Side-chain substitutions in a minibinder against a cyanobacterial XRE family regulator

The target was an XRE family transcriptional regulator from Cyanobacteriota, or possibly one domain of it. Its binding site spanned several helices and adjoining loops, and combined hydrophobic side chains with charged ones.

Target sequence: MTSENQSEHQPTLKALRERANLTQPELKARIGVGTRIISDWENGRKLPRFDNAVALARELGVSLKFLAKVMQINVEGVPDDELPERWPSKGDD

Starting sequence of the 94-residue minibinder: SDKEYFLNKVLNSIKKEHPDFIKKFPTIAEHLLKSIVDQIDIAMKLFKSGEITLNDVKTAYYWLRPNYRERAEEIEEKEARGEEPEVEEEESED

The starting binder met the target through its third and fourth helices and the loop between them. Each variant was made from, and compared with, the best design up to that point, termed the reference. All structures were predicted, and every effect reported here rests on a computed score for the interface, not on a measurement.

Substitution of Q to N at position 39, in the binder's third helix, made predicted binding far weaker. Q39 had rested against target R49 and F50 and hydrogen-bonded to the F50 backbone, whereas the variant could not be placed reliably. Asparagine carries the same amide on a shorter chain, which may have left that backbone out of reach.

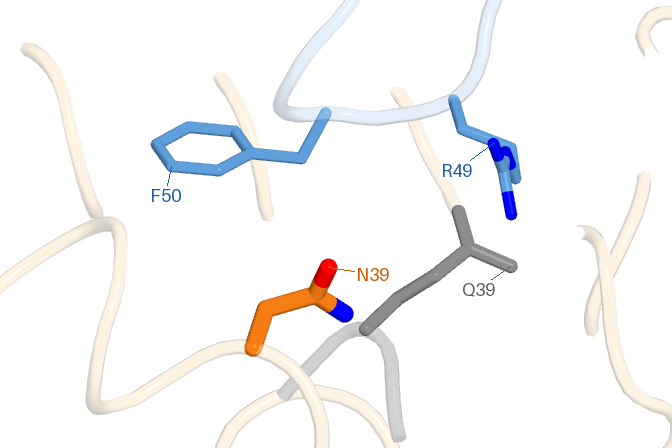
Q to N at position 39, with the old side chain in gray, the new one in orange and target R49 and F50 in blue. The close-ups each come from a single predicted structure, whose polar contacts are dashed; the description keeps to bonds found in a majority of the models.

A variant combining S to Q at position 35 with I to D at position 52 was far inferior by the score. Binder S35, in the third helix, had hydrogen-bonded to target R49, and the loop residue I52 had lain against target F50 and V54. No dependable binding mode remained. A carboxylate would suit those nonpolar neighbours poorly, but the effects of the two substitutions could not be separated.

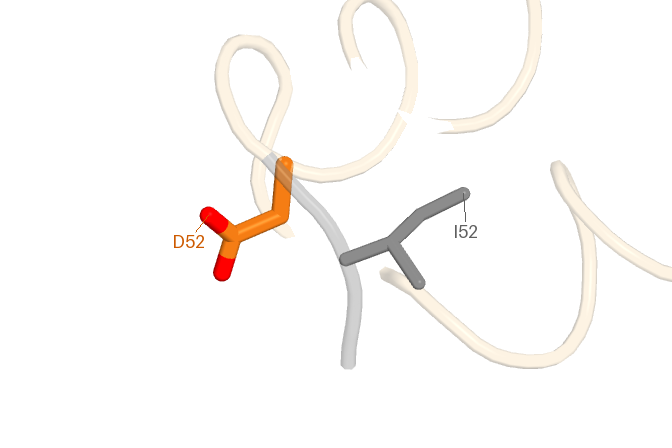
I to D at position 52, with the old binder superimposed on the new pose and no target residue near enough to draw.

With E to M at position 70, in the fourth helix, the design was expected to be a much stronger binder, and it became the reference. E70 had only grazed target R45, K46 and L47, while methionine packed against K46, probably along the hydrocarbon part of the lysine. Binder E74 gained a salt bridge to K46, and binder E91 gained contacts with target P48 and the R49 backbone, although I52 lost touch with target F50.

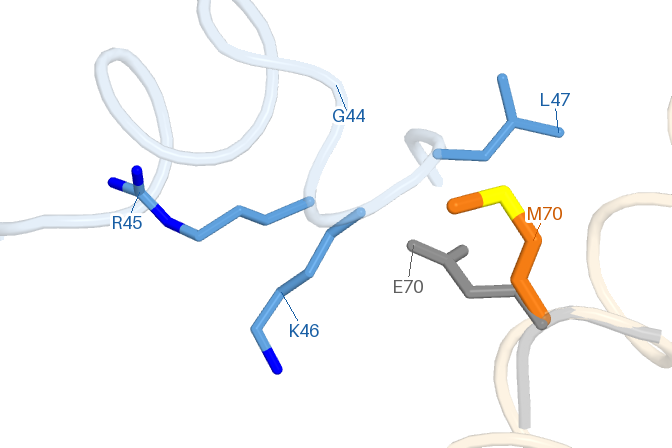
E to M at position 70, beside target G44, R45, K46 and L47.

Changing D to P at position 56, early in the fourth helix, was predicted to be very harmful. D56 had touched target L64 and sat near the like charge of target D81, but the proline variant had no credible placement. Proline lacks an amide hydrogen and restricts the backbone, so distortion of the helix may have outweighed any relief of repulsion.

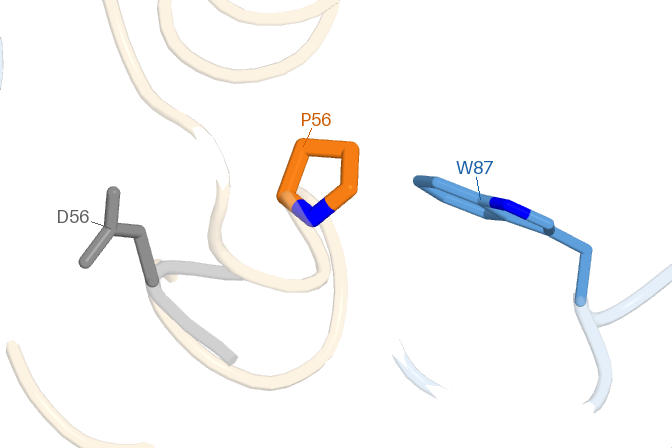
D to P at position 56, with the old binder superimposed on the new pose and target W87 drawn.

Predicted binding was weaker after substitution of M to D at position 70. Aspartate made no lasting contact in place of the packing on target K46, and the salt bridge from binder E74 to K46 disappeared. Both acidic residues had thus fared worse than methionine, suggesting that nonpolar packing mattered more here than a charge opposite to the lysine's.

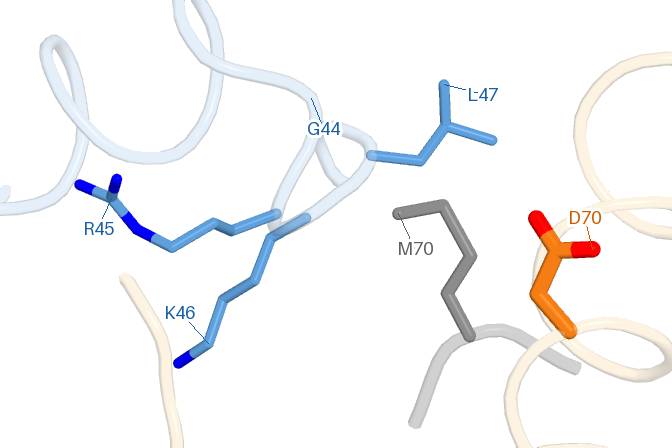
M to D at position 70, beside target G44, R45, K46 and L47.

The variant with W to Y at position 63, in the fourth helix, was inferior by the score. Tryptophan had occupied a pocket lined by target L47, P48, F50, A53, L67, A68, M71 and I73. Tyrosine preserved its hydrogen bond to the P48 backbone but no longer reached L47, L67 or A68. The smaller ring probably filled the pocket less well, despite new contacts from binder Q39 and I52 to target F50.

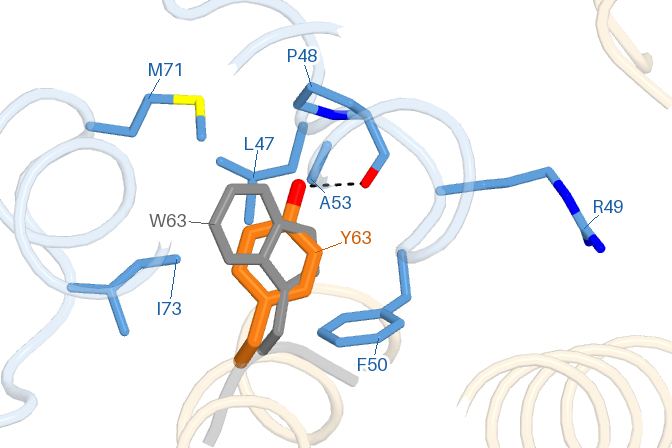
W to Y at position 63, among target L47, P48, R49, F50, A53, M71 and I73.

Together, D to F at position 2 and T to I at position 59 were predicted to be helpful, and both were carried forward. Position 2, in the first helix, had no consistent target contact with either residue in this comparison. In the fourth helix, T59 had touched only target L64, whereas isoleucine also reached K65, V75 and V78, and binder I52 regained target F50. Fuller hydrophobic packing at position 59 was a plausible cause, although no variant isolated it.

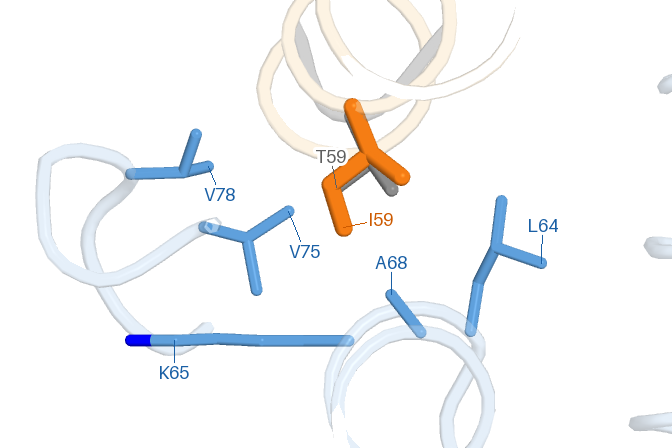
T to I at position 59, with target L64, K65, A68, V75 and V78.

Substitution of I to S at position 42, in the third helix, left predicted binding about the same, and the reference was retained. Serine lay against target D51 as isoleucine had, while binder D38 lost a salt bridge to target R49. Neither that bridge nor a bulky nonpolar group beside D51 appeared essential.

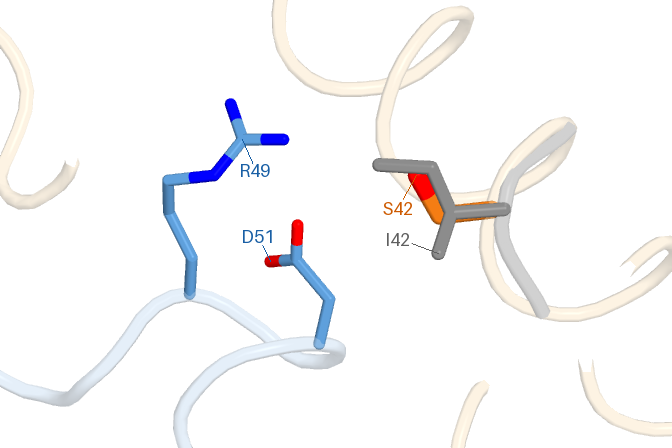
I to S at position 42, near target R49 and D51.

In the binder's C-terminal tail, E to L at position 93 was predicted to be harmless, but it offered no gain and was not kept. Glutamate had touched target V33, whereas leucine found no stable partner, and binder E90 lost its salt bridge to target R49. These tail contacts seemed to contribute little.

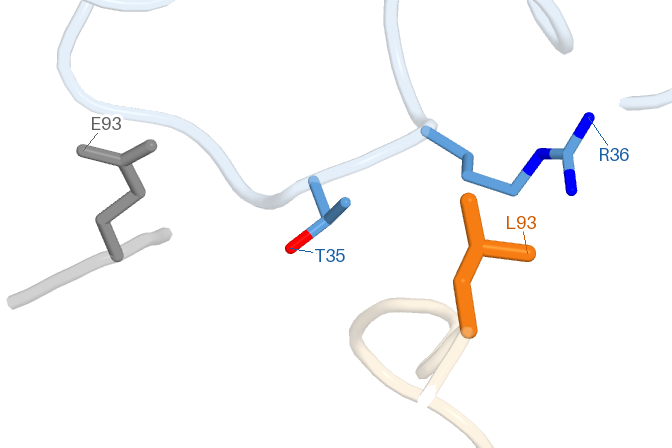
E to L at position 93, with the old binder superimposed on the new pose and target T35 and R36 drawn.

The variant carrying P to K at position 66 was superior by the score and became the reference. Proline, within the fourth helix, had contacted only target L47. Lysine kept that contact, added target I73 and hydrogen-bonded to the backbone of target M71 and Q72. The gain could have come from these interactions or from relieving the helix of a proline.

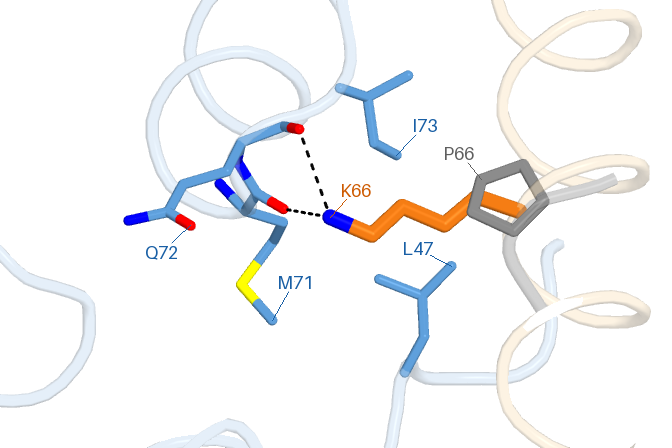
P to K at position 66, with target L47, M71, Q72 and I73.

A subsequent change of K to S at position 66 was about equal by the score, so lysine stayed. Serine touched target I73 but gave up L47 and the hydrogen bonds, and binder E91 lost a backbone hydrogen bond to target G34. This tolerance suggested that the earlier gain owed more to removing proline than to the particular contacts of lysine.

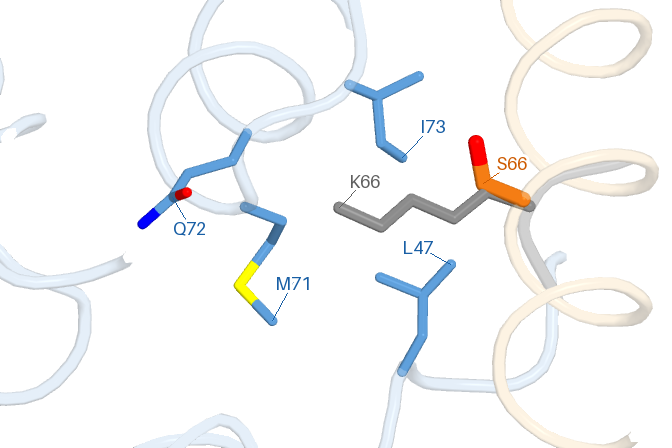
K to S at position 66, with target L47, M71, Q72 and I73.

Predicted binding was essentially unchanged by E to D at position 88, in the tail, and the substitution was not adopted. The shorter acid preserved the salt bridge to target K46, consistent with either length being adequate. A new hydrogen bond from binder N55 to the backbone of target D80 brought no evident benefit.

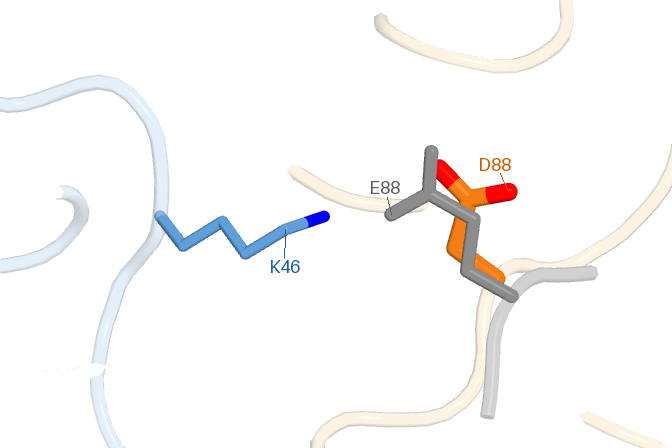
E to D at position 88, beside target K46.

Substitution of E to V at position 91, also in the tail, was predicted to be neutral, and the reference stood. Glutamate had packed against target I37, W41, P48 and R49 and hydrogen-bonded to N52 and the backbones of G34 and R49. Valine merely brushed target G32, V33 and G34. Binder E90 took up contacts with I37 and W41, which may have offset the loss.

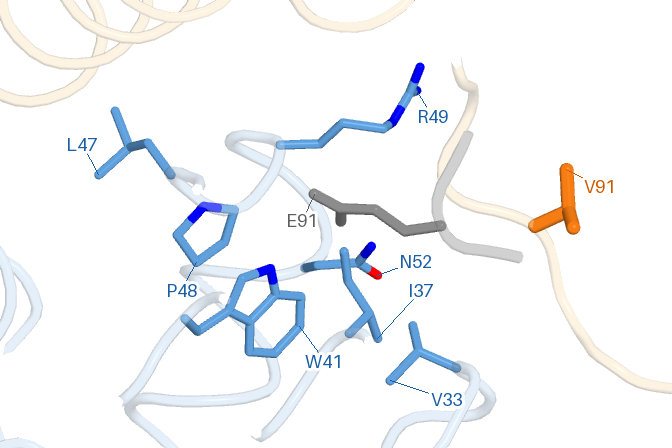
E to V at position 91, with target V33, I37, W41, L47, P48, R49 and N52.

A variant pairing I to Y at position 59 with A to F at position 60 was expected to be a much weaker binder. Tyrosine retained target K65 and V75 but lost L64 and V78, while phenylalanine touched target F50 as alanine had. The binder shifted, separating its I52 from target V54 and its T53 from target D81, and forming new contacts with target F50, W87 and P88. One or both rings were probably too bulky for this face of the fourth helix.

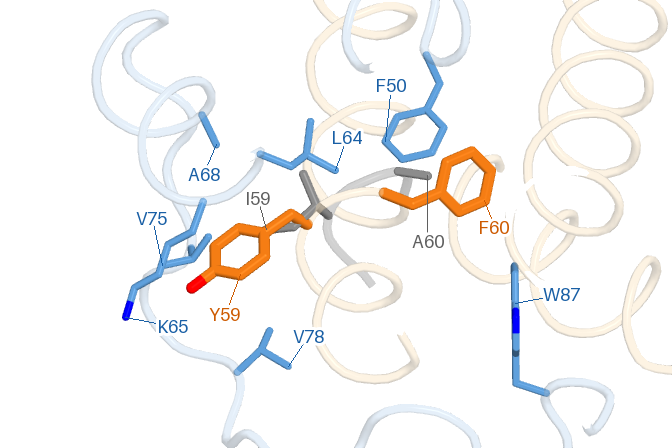
I to Y at position 59 and A to F at position 60, with target F50, L64, K65, A68, V75, V78 and W87.

The combination of A to W at position 43 and K to I at position 58 was predicted to be harmful. Tryptophan, in the third helix, kept alanine's contact with target F50, but binder I52 lost its own. Isoleucine, in the fourth helix, retained target V78 and added L83. Crowding around F50 was one possible explanation, although neither substitution was examined alone.

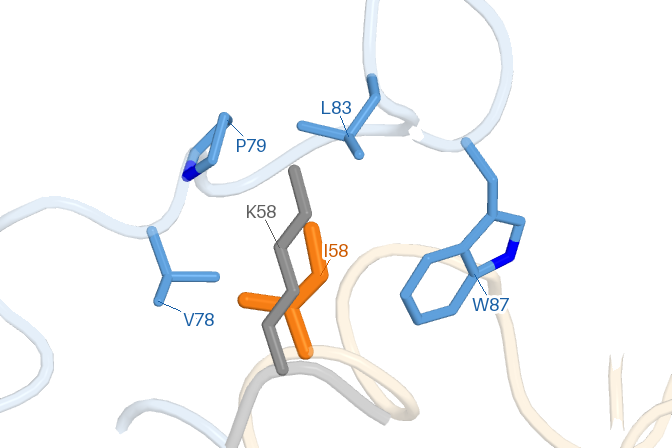
K to I at position 58, with target V78, P79, L83 and W87.

With E to L at position 91, the design was expected to bind about as well as the reference, which was kept. Leucine held none of glutamate's contacts with target G34, I37, W41, P48, R49 and N52, and no compensating contacts appeared. Taken with the valine result, this suggested that the interactions of E91 were dispensable, even without help from binder E90.

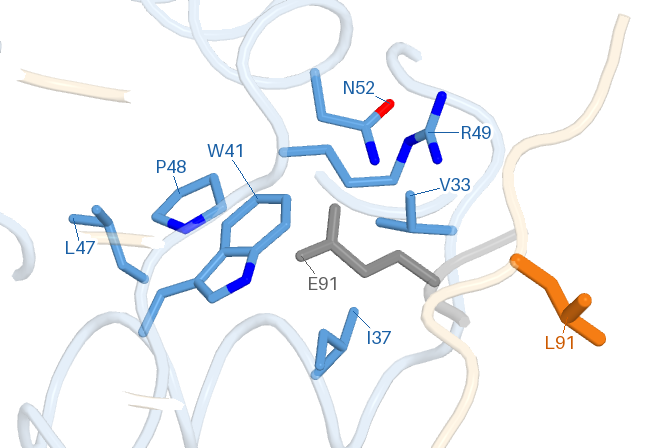
E to L at position 91, with target V33, I37, W41, L47, P48, R49 and N52.

The best design overall carried D to F at position 2, T to I at position 59, P to K at position 66 and E to M at position 70. It was far superior to the start by the score, and its interface was predicted with confidence. In this final model, binder F2 and F47 both lay against target W87.

Final sequence: SFKEYFLNKVLNSIKKEHPDFIKKFPTIAEHLLKSIVDQIDIAMKLFKSGEITLNDVKIAYYWLRKNYRMRAEEIEEKEARGEEPEVEEEESED

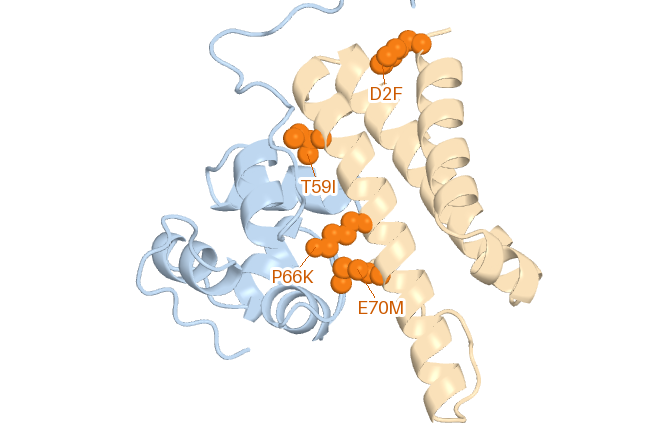
The final complex, with the target in pale blue, the binder in pale orange and the side chains that differ from the start as orange spheres.

Overall, the predictions favored an interface carried by the binder's fourth helix: tryptophan at position 63 in the hydrophobic pocket, methionine rather than an acid at position 70 against target K46, and probably isoleucine at position 59 against target L64, V75 and V78. They also favored glutamine at position 39 to reach the target F50 backbone. Evidence from paired substitutions pointed, less certainly, to a hydrophobic residue at position 52 and small ones at positions 43 and 60, all around F50. Proline at position 56 or 66 was disfavored, with lysine and serine serving about equally at the latter, as were the combinations that added aromatic bulk near F50. Position 42 and tail positions 88, 91 and 93 tolerated the substitutions tried, so even extensive modelled contacts did not always mark a residue as important to predicted binding.